Designing a nanobody against V-type ATP synthase subunit E

The target is V-type ATP synthase subunit E from Angelakisella massiliensis.

Target sequence: MNDINAILRKIDEDAKESAAAILKAGEENRDKILADYRAQAEKERQAILDSAKAQCEAMALRAASQAGIEERNKKLQTRRAAIDAAFAGAMKKLCGLSDEQKVALFTHLAVENITGDAELILNPADRASIGTALVAAIEKKLAAQSGRSPLAGAAVAVVEKTLGVRGAGPHVTLSKETGSFAGGFRLREGNVETNCTFEVLVSGAKEELEPEVSRILFENA

Starting nanobody, numbered sequentially along the chain: QVQLVESGGGSVQAGGSLRLSCAASGNISKFYTMGWFRQGPGKEREGVASINTGGGYIYYTDSVKGRFTISQDNAKNTIYLQMNSLKPEDTAMYFCAGKVPVRISGGIIVWKEYWGRGTQVTVSS

Computed backbone of the complex, before any changes:
């Protein structure tokens, strides 16, 4: 589990509407849909993170403006409690994403981080609810980047498995292993794992926005 | 790709000592944090000790405080875990790990975690 100690770390699905409108075969439709999904996922992802950042900034400013002189050895404790509450709220928003929003967000993050063949590890609930759809979405985006046909991606994956032949570029599989994180995913490539769990995403925003005292403690540790 | 290789495990009687080493194939200062994890029979992996490689901040889980010491040697690209006063409950596979923050688009930070293959420590009663 990531540390942190304590301590110490996000949307409407416009792309779904565009996806629902897709009945038309053709390269232009495929390209529009892929672009729409990526744009919507980036917008939704950024909106969640911006909201969490704004909430944390507001709380930090209030804590700083209340800092009179005080014998407050509790000053750090009070600021930490306020910051923790803001990040709990951000976590709750991320855990409240719909399945369609999760697939869009996780696909964007996974495609940006995959460098070779990888296993995708989800928590038990998300594995059951979106695991297959998420792998398919990731494979479709990876196929588009490598020049493989996205429409044939699932059929090609079945043929590749059956015949022992592989298409170009990295591939992702759904791990039978699950993790005990609240949301997000991990990508395993051999002995290296990329941690894209909601806990890490929220924690990274917290570190970027937290007051200099926290930074000094982390940097000097 | 950085590789982490543990060594120094083995069997020892309760009350004894062992020193684990984790040698990195690259510069350990690139890691934000390095540390040791362990997994006992039938148990989940748990963190044991960690060190922030740039600032020397050190963490220990409660069950090993006062008995275990983590340290680093940047010239050898190695971290160590000195384990004293070993108990049978310390029996586990011990893994070295290091993590690096990676900034991706949108200013988001994710963690890339590198793991060793582990070294067995067995403490007989």
């Amino acid at each position: 589990m990531n540390d942190i100690n304590a301590i110490l770390r996000k949307i409407d699905e416009d792309a779904k509407e565009s996806a629902a409108a897709i009945l038309k075969a053709g390269e232009e439709n495929r390209d529009k849909i892929l672009a729409d999904y990526r744009a919507q996922a980036e917008k939704e992802r950024q909106a969640i993170l911006d909201s969490a950042k704004a909430q944390c900034e507001a709380m930090a400013l209030r804590a700083a403006s209340q800092a009179g002189i005080e014998e407050r050895n509790k000053k750090l404790q009070t600021r930490r409690a306020a910051i923790d509450a803001a990040f709990a709220g951000a976590m709750k928003k991320l855990c409240g994403l719909s399945d369609e929003q999760k697939v869009a967000l996780f696909t964007h993050l996974a495609v940006e981080n995959i460098t070779g063949d990888a296993e995708l590890i989800l928590n038990p609930a998300d594995r059951a609810s979106i695991g297959t759809a998420l792998v398919a979405a990731i494979e479709k985006k990876l196929a588009a980047q490598s020049g493989r046909s996205p429409l044939a991606g699932a059929a090609v994956a079945v043929v590749e498995k059956t015949l022992g032949v592989r298409g170009a570029g990295p591939h992702v599989t759904l791990s039978k292993e699950t993790g005990s994180f609240a949301g997000g995913f991990r990508l395993r490539e051999g002995n290296v794992e990329t941690n894209c769990t909601f806990e890490v995403l929220v924690s990274g925003a917290k570190e970027e926005l937290e007051p200099e005292v926290s930074r000094i403690l982390f940097e000097n540790a | 790709q950085v590789q982490l290789v543990e060594s120094g495990g083995g069997s020892v009687q309760a009350g004894g000592s062992l020193r684990l080493s984790c040698a990195a194939s690259g510069n350990i200062s690139k890691f934000y944090t390095m540390g040791w994890f362990r997994q006992g029979p039938g148990k989940e992996r748990e963190g044991v000790a960690s060190i922030n490689t740039g600032g020397g901040y050190i963490y220990y889980t409660d069950s090993v405080k006062g008995r275990f010491t983590i340290s680093q040697d940047n010239a050898k690209n190695t971290i160590y875990l000195q384990m004293n006063s070993l108990k049978p409950e310390d029996t586990a596979m011990y893994f070295c790990a290091g993590k690096v923050p990676v900034r991706i688009s949108g200013g988001i930070i994710v963690w890339k975690e590198y793991w060793g293959r582990g070294t067995q420590v067995t403490v007989s009663s």

Every structure and every effect on binding described here comes from computation rather than experiment.

Problem 1. After changing the binder's Gly106 to Ile and Glu113 to Asn, both in CDR3, is it predicted to attach better?

Solution. No, far less well, so the starting design remains the baseline. Gly106 only grazes target Arg45, but Glu113 forms a salt bridge with target Arg186, hydrogen-bonds to target Asn195 and pairs backbones with target Glu193. The variant has no reliable pose, so the harm could come from lost charge, added bulk or both.

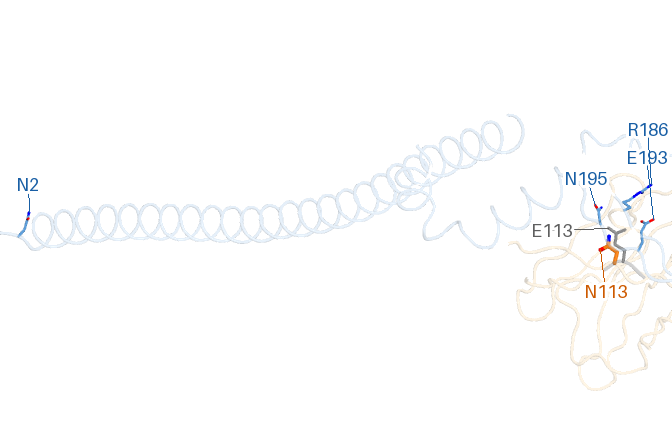
Glu113 to Asn, with the old side chain in gray, the new in orange, and target Arg186, Glu193 and Asn195 in blue. The close-ups each come from a single predicted structure, whose polar contacts are dashed; only those that persist from model to model count as bonds in the text.

Problem 2. How would you characterise the impact of Asn52 to Tyr in CDR2 and Ile108 to Glu in CDR3 on the bound state?

Solution. The modelled bound state is greatly destabilised, and the baseline stays. Asn52 has no lasting target contact, while Ile108 rests against target Leu49. A charge beside that hydrophobic residue may be costly, but the variant cannot be placed confidently enough to tell.

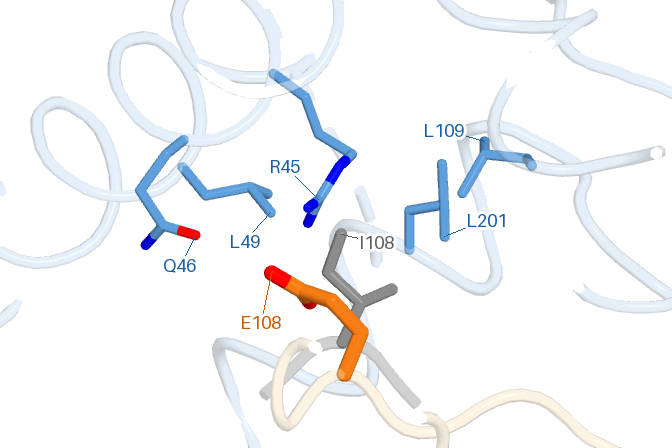
Ile108 to Glu, overlaid on the earlier pose, with target Leu49, Leu109 and Leu201.

Problem 3. After Ile58 to Leu in CDR2 and Trp111 to Gln in CDR3, how well does the nanobody bind?

Solution. It is predicted to bind better, and both changes enter the baseline. Position 58 makes no steady contact either way. Gln111 keeps tryptophan's backbone pairing with target Asn195 and its packing against target Val200, suggesting that the large ring is unnecessary. Binder Ile108 also gains contact with target Leu109. Neither change can be credited alone.

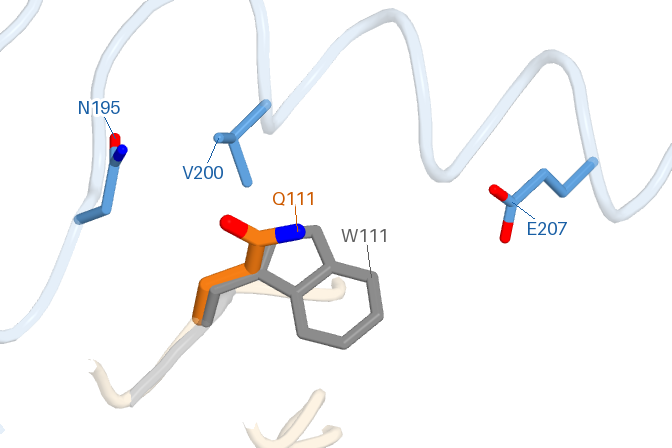
Trp111 to Gln, with target Asn195, Val200 and Glu207.

Problem 4. What is the verdict on Ser105 to Pro and Glu113 to Thr, both in CDR3?

Solution. Neutral in the prediction, so neither is kept. Pro105 trades a hydrogen bond to target Glu112 for packing. Thr113 retains the backbone pairing but loses the links to target Arg186 and Asn195. The pose shifts, and binder Lys112 loses its hydrogen bond to target Thr194. New packing against target Asn191, Val192 and Glu208 may compensate.

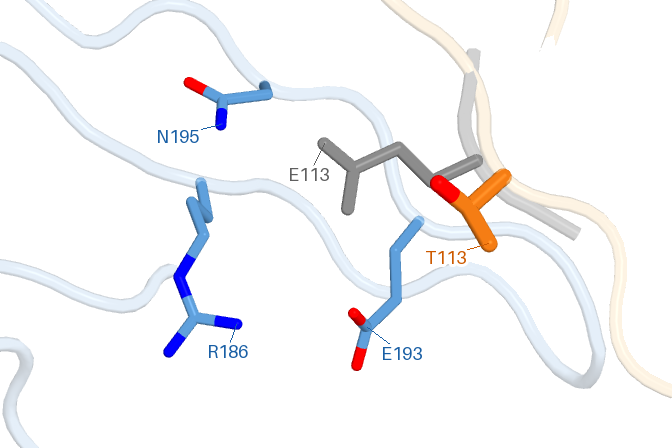
Glu113 to Thr, with target Arg186, Glu193 and Asn195.

Problem 5. You are considering a variant with Ile109 to Val and Gln111 to His in CDR3. Does it bind better or worse than the baseline?

Solution. Neither: predicted binding is about the same, and the baseline stands. Val109 still lies against target Gly204, and His111 preserves the contacts with target Asn195 and Val200. Position 111 hydrogen-bonds through its backbone, which probably explains its tolerance of different side chains.

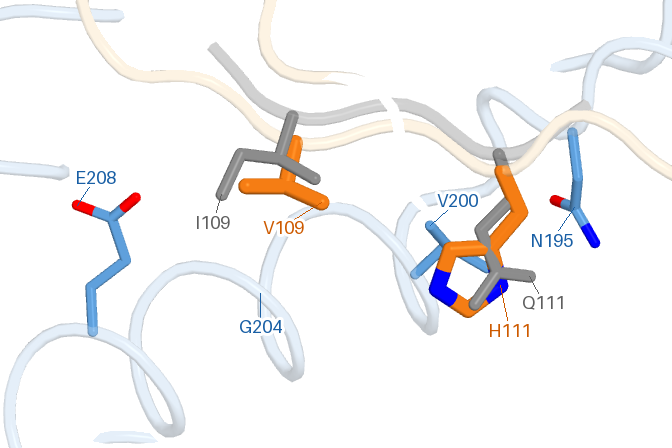
Gln111 to His and Ile109 to Val, with target Asn195, Val200 and Gly204.

Problem 6. With Ser105 to Glu and Gly106 to Ser in CDR3, does the binder attach better?

Solution. No, it is expected to attach about as before, and the pair is set aside. Glu105 loses serine's hydrogen bond to target Glu112, a fellow acid. Ser106 picks up hydrogen bonding to that same residue, whereas glycine only brushes target Glu42, Arg45 and Gln46. The loss and gain may cancel.

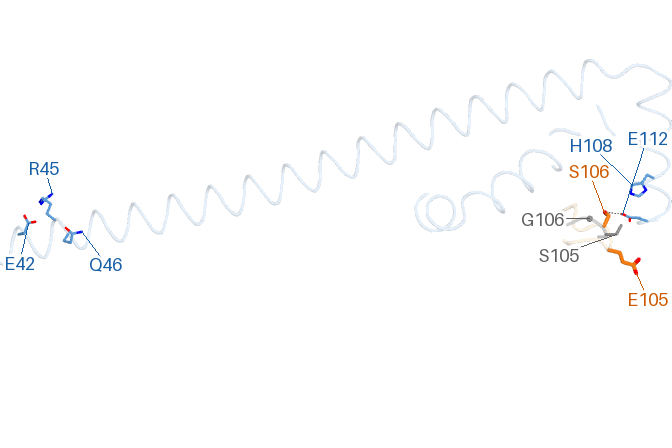
Gly106 to Ser and Ser105 to Glu, with target Glu42, Arg45, Gln46 and Glu112.

Problem 7. How do Ser105 to Asn, Gly107 to Leu and Glu113 to Ile, all in CDR3, affect the bound state?

Solution. The computed bound state is destabilised, so the baseline holds. Asn105 still hydrogen-bonds to target Glu112, and position 107 still only skims target Glu208. Ile113 keeps the backbone pairing but cannot make glutamate's polar contacts. That loss may contribute, although the pose also shifts and step 4 absorbs the same loss.

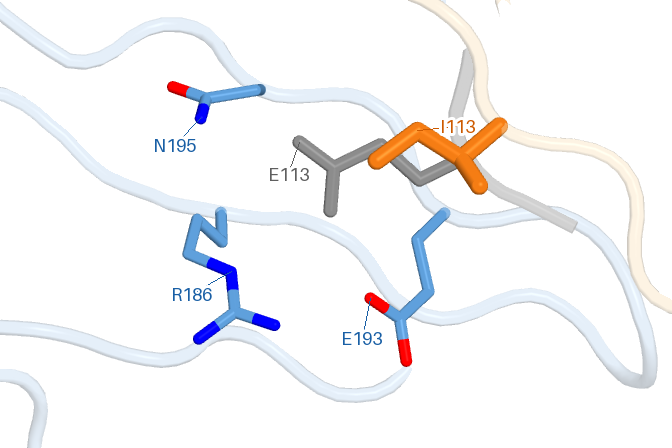
Glu113 to Ile, with target Arg186, Glu193 and Asn195.

Problem 8. After Val110 to Ile and Glu113 to Met in CDR3, how well does the nanobody bind?

Solution. About as well as before, by prediction, and neither change is kept. Ile110 holds valine's contact with target Cys196 but loses target Thr194, while Met113 retains only the backbone pairing. The shifted pose brings binder Lys112 against target Val192 and binder Trp115 against target Asn191. As in step 4, this packing may offset the missing salt bridge.

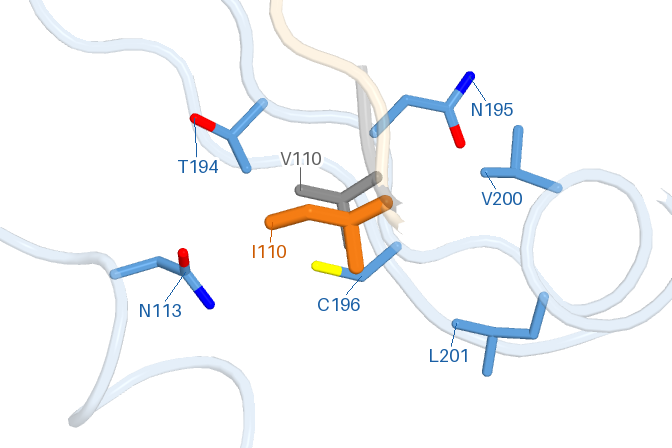
Val110 to Ile, with target Thr194, Asn195 and Cys196.

Problem 9. What is the verdict on Gly106 to Leu, Ile108 to Phe and Glu113 to Pro in CDR3?

Solution. The step is predicted to be strongly detrimental and is discarded. In the baseline, Gly106 hardly meets the target, and Ile108 nestles against target Arg45, Leu49 and Leu109. Larger residues might crowd this region, and proline lacks the amide hydrogen that position 113 may need for strand pairing. Without a dependable pose, both explanations remain guesses.

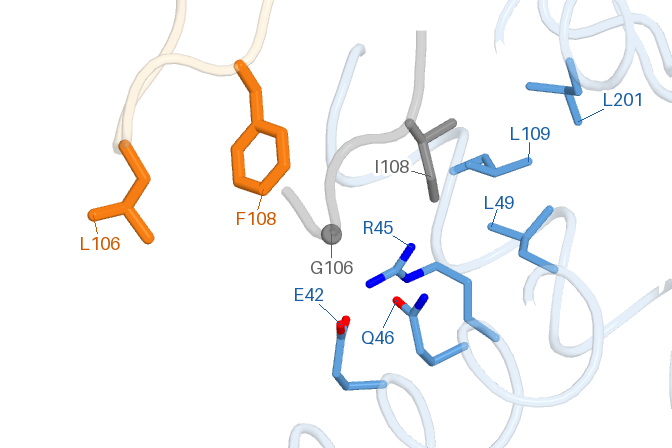
Ile108 to Phe and Gly106 to Leu, overlaid on the earlier pose, with target Arg45, Leu49 and Leu109.

Problem 10. Suppose you could order a variant with Ile104 to Val, Ile109 to Val and Glu113 to Gly in CDR3. Does it bind better or worse than the baseline?

Solution. Worse: predicted binding drops, and the baseline stays. Val104 settles against target Glu112, which isoleucine only grazes, and Val109 remains on target Gly204. Gly113 keeps the backbone pairing but has no side chain to reach target Arg186. The pose shifts, and binder Val110 and Lys112 lose their contacts with target Thr194. These losses plausibly outweigh a new hydrogen bond from binder Ser105 to target His108.

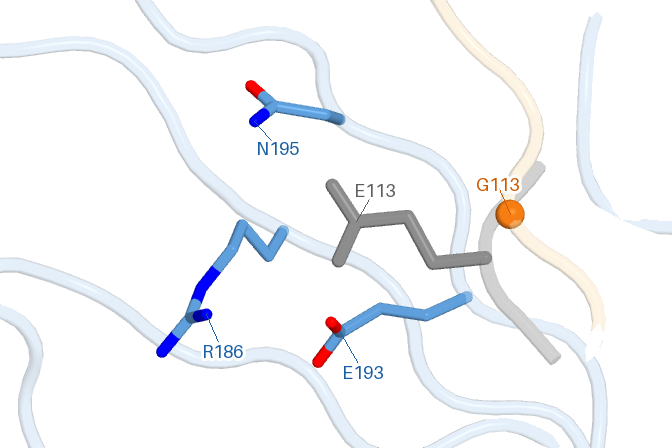
Glu113 to Gly, with target Arg186, Glu193 and Asn195.

Problem 11. Does the binder attach better after Lys99 to Leu and Gly106 to Ser in CDR3?

Solution. Yes, it is predicted to attach better, and this becomes the baseline. Lys99 has no stable target contact, whereas Leu99 packs against target Phe218 and Ala221, joined by the binder's framework Phe37 in a shifted pose. Ser106 merely brushes target His108. Covering the hydrophobic patch probably helps, though the leucine is not tested alone. The gain comes despite binder Gln111 leaving target Val200 and binder Arg45 approaching the like-charged target Arg186.

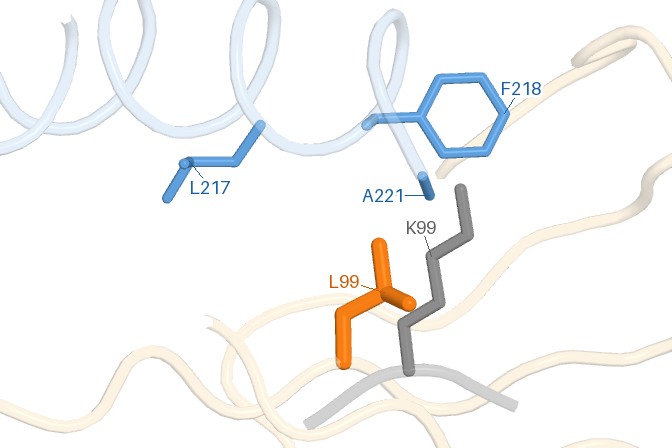
Lys99 to Leu, with target Leu217, Phe218 and Ala221.

Problem 12. What impact do Tyr57 to Phe and Tyr59 to Phe in CDR2 have on the bound state?

Solution. Its modelled stability is essentially unaltered, so the tyrosines stay. Position 57 still meets target Pro211, and position 59 still covers target Arg215, Phe218 and Glu219. The hydrogen bond to target Glu219 disappears, suggesting that the hydroxyls add little.

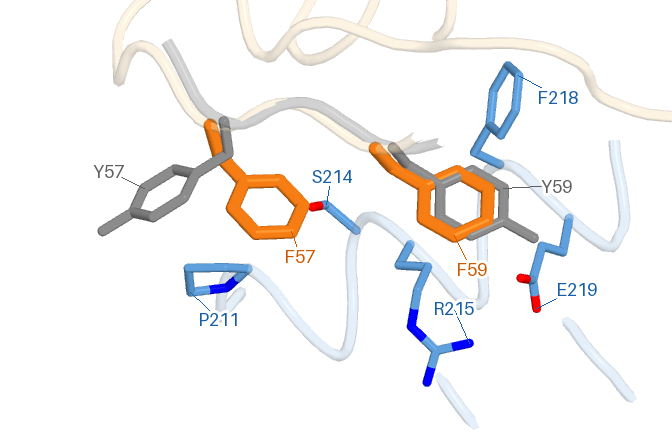
Tyr59 to Phe and Tyr57 to Phe, with target Pro211, Arg215, Phe218 and Glu219.

Problem 13. After Tyr57 to Leu in CDR2 and Glu113 to Asn in CDR3, how well does the nanobody bind?

Solution. It is expected to bind far less well, and the baseline is retained. Leu57 loses target Pro211, and the binder's Asn113 keeps only its backbone pairing. As the pose shifts, binder Leu99 leaves target Phe218, and binder Glu44 loses its hydrogen bond to target Ser180. Both steps with asparagine at 113 fare very poorly, which implicates it without isolating it.

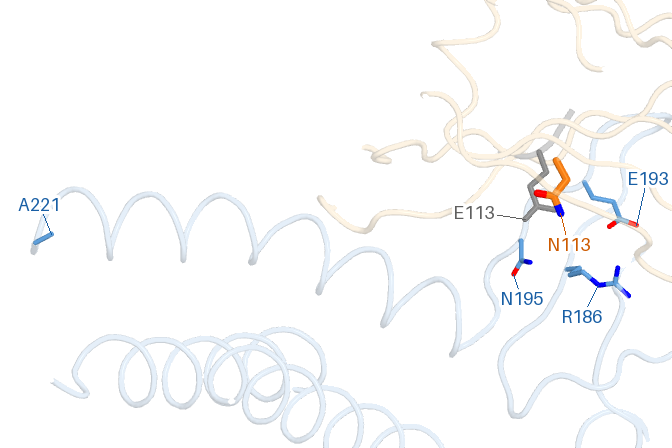
Glu113 to Asn, with target Arg186, Glu193, Asn195 and Ala221.

Problem 14. What is the verdict on Asn52 to Ile in CDR2, with Ile104 to Gly and Ile109 to Leu in CDR3?

Solution. Beneficial in the prediction, and all three are kept. Ile52 packs against target Ser214, which asparagine scarcely reaches, and the binder's Leu109 covers target Ser203 as well as Gly204. Gly104 gives up packing on target Glu112, but new hydrogen bonds join binder Ser106 to that residue and binder Arg103 to the backbone of target Gly204. Closer packing and a more flexible loop may both contribute.

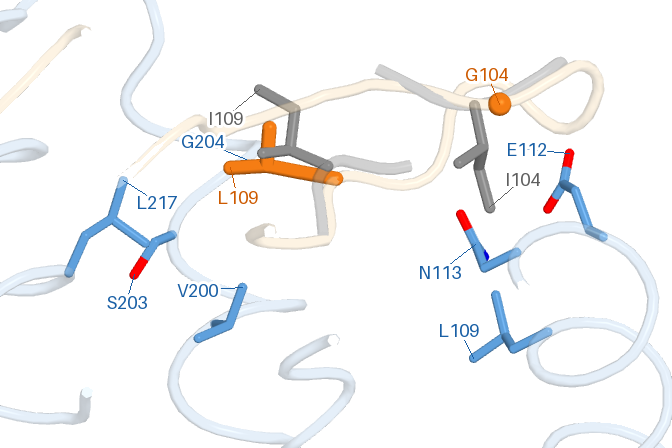
Ile109 to Leu and Ile104 to Gly, with target Glu112, Ser203 and Gly204.

The best design combines steps 3, 11 and 14. It has a confidently modelled interface and is predicted to bind far better than the starting nanobody.

Final sequence: QVQLVESGGGSVQAGGSLRLSCAASGNISKFYTMGWFRQGPGKEREGVASIITGGGYLYYTDSVKGRFTISQDNAKNTIYLQMNSLKPEDTAMYFCAGLVPVRGSSGILVQKEYWGRGTQVTVSS

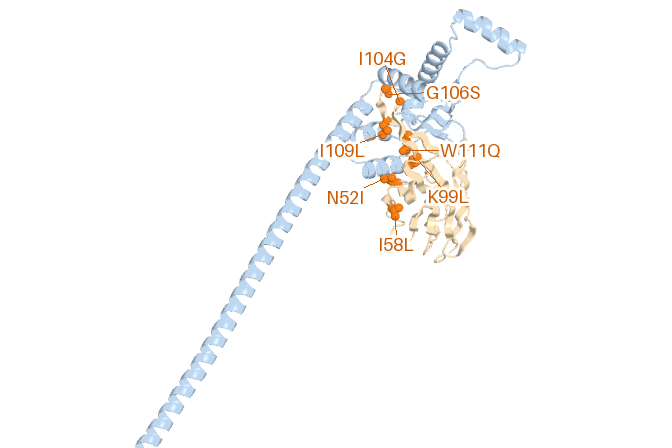
The final complex, with the target pale blue, the binder pale orange and side chains that differ from the start as orange spheres.

The predictions favour a binder whose backbone at 111, 113 and 115 pairs with the edge formed by target Asn195, Glu193 and Asn191. Position 111 accepts glutamine or histidine. Glutamate is the safest choice at 113, where it reaches target Arg186, although variants with threonine or methionine break even.

Around that strand, the predictions favour hydrophobic packing: binder Leu99, Phe37 and an aromatic ring at 59 against target Phe218, binder Ile52 against target Ser214, and aliphatic residues at binder positions 108 to 110. Small hydrogen-bonding residues at binder positions 105 and 106 suit target Glu112.

Changes to avoid in the binder, each seen only alongside others, are asparagine, proline, glycine or isoleucine at 113, bulky hydrophobic residues at 106, glutamate or phenylalanine at 108, and loss of the ring at 57.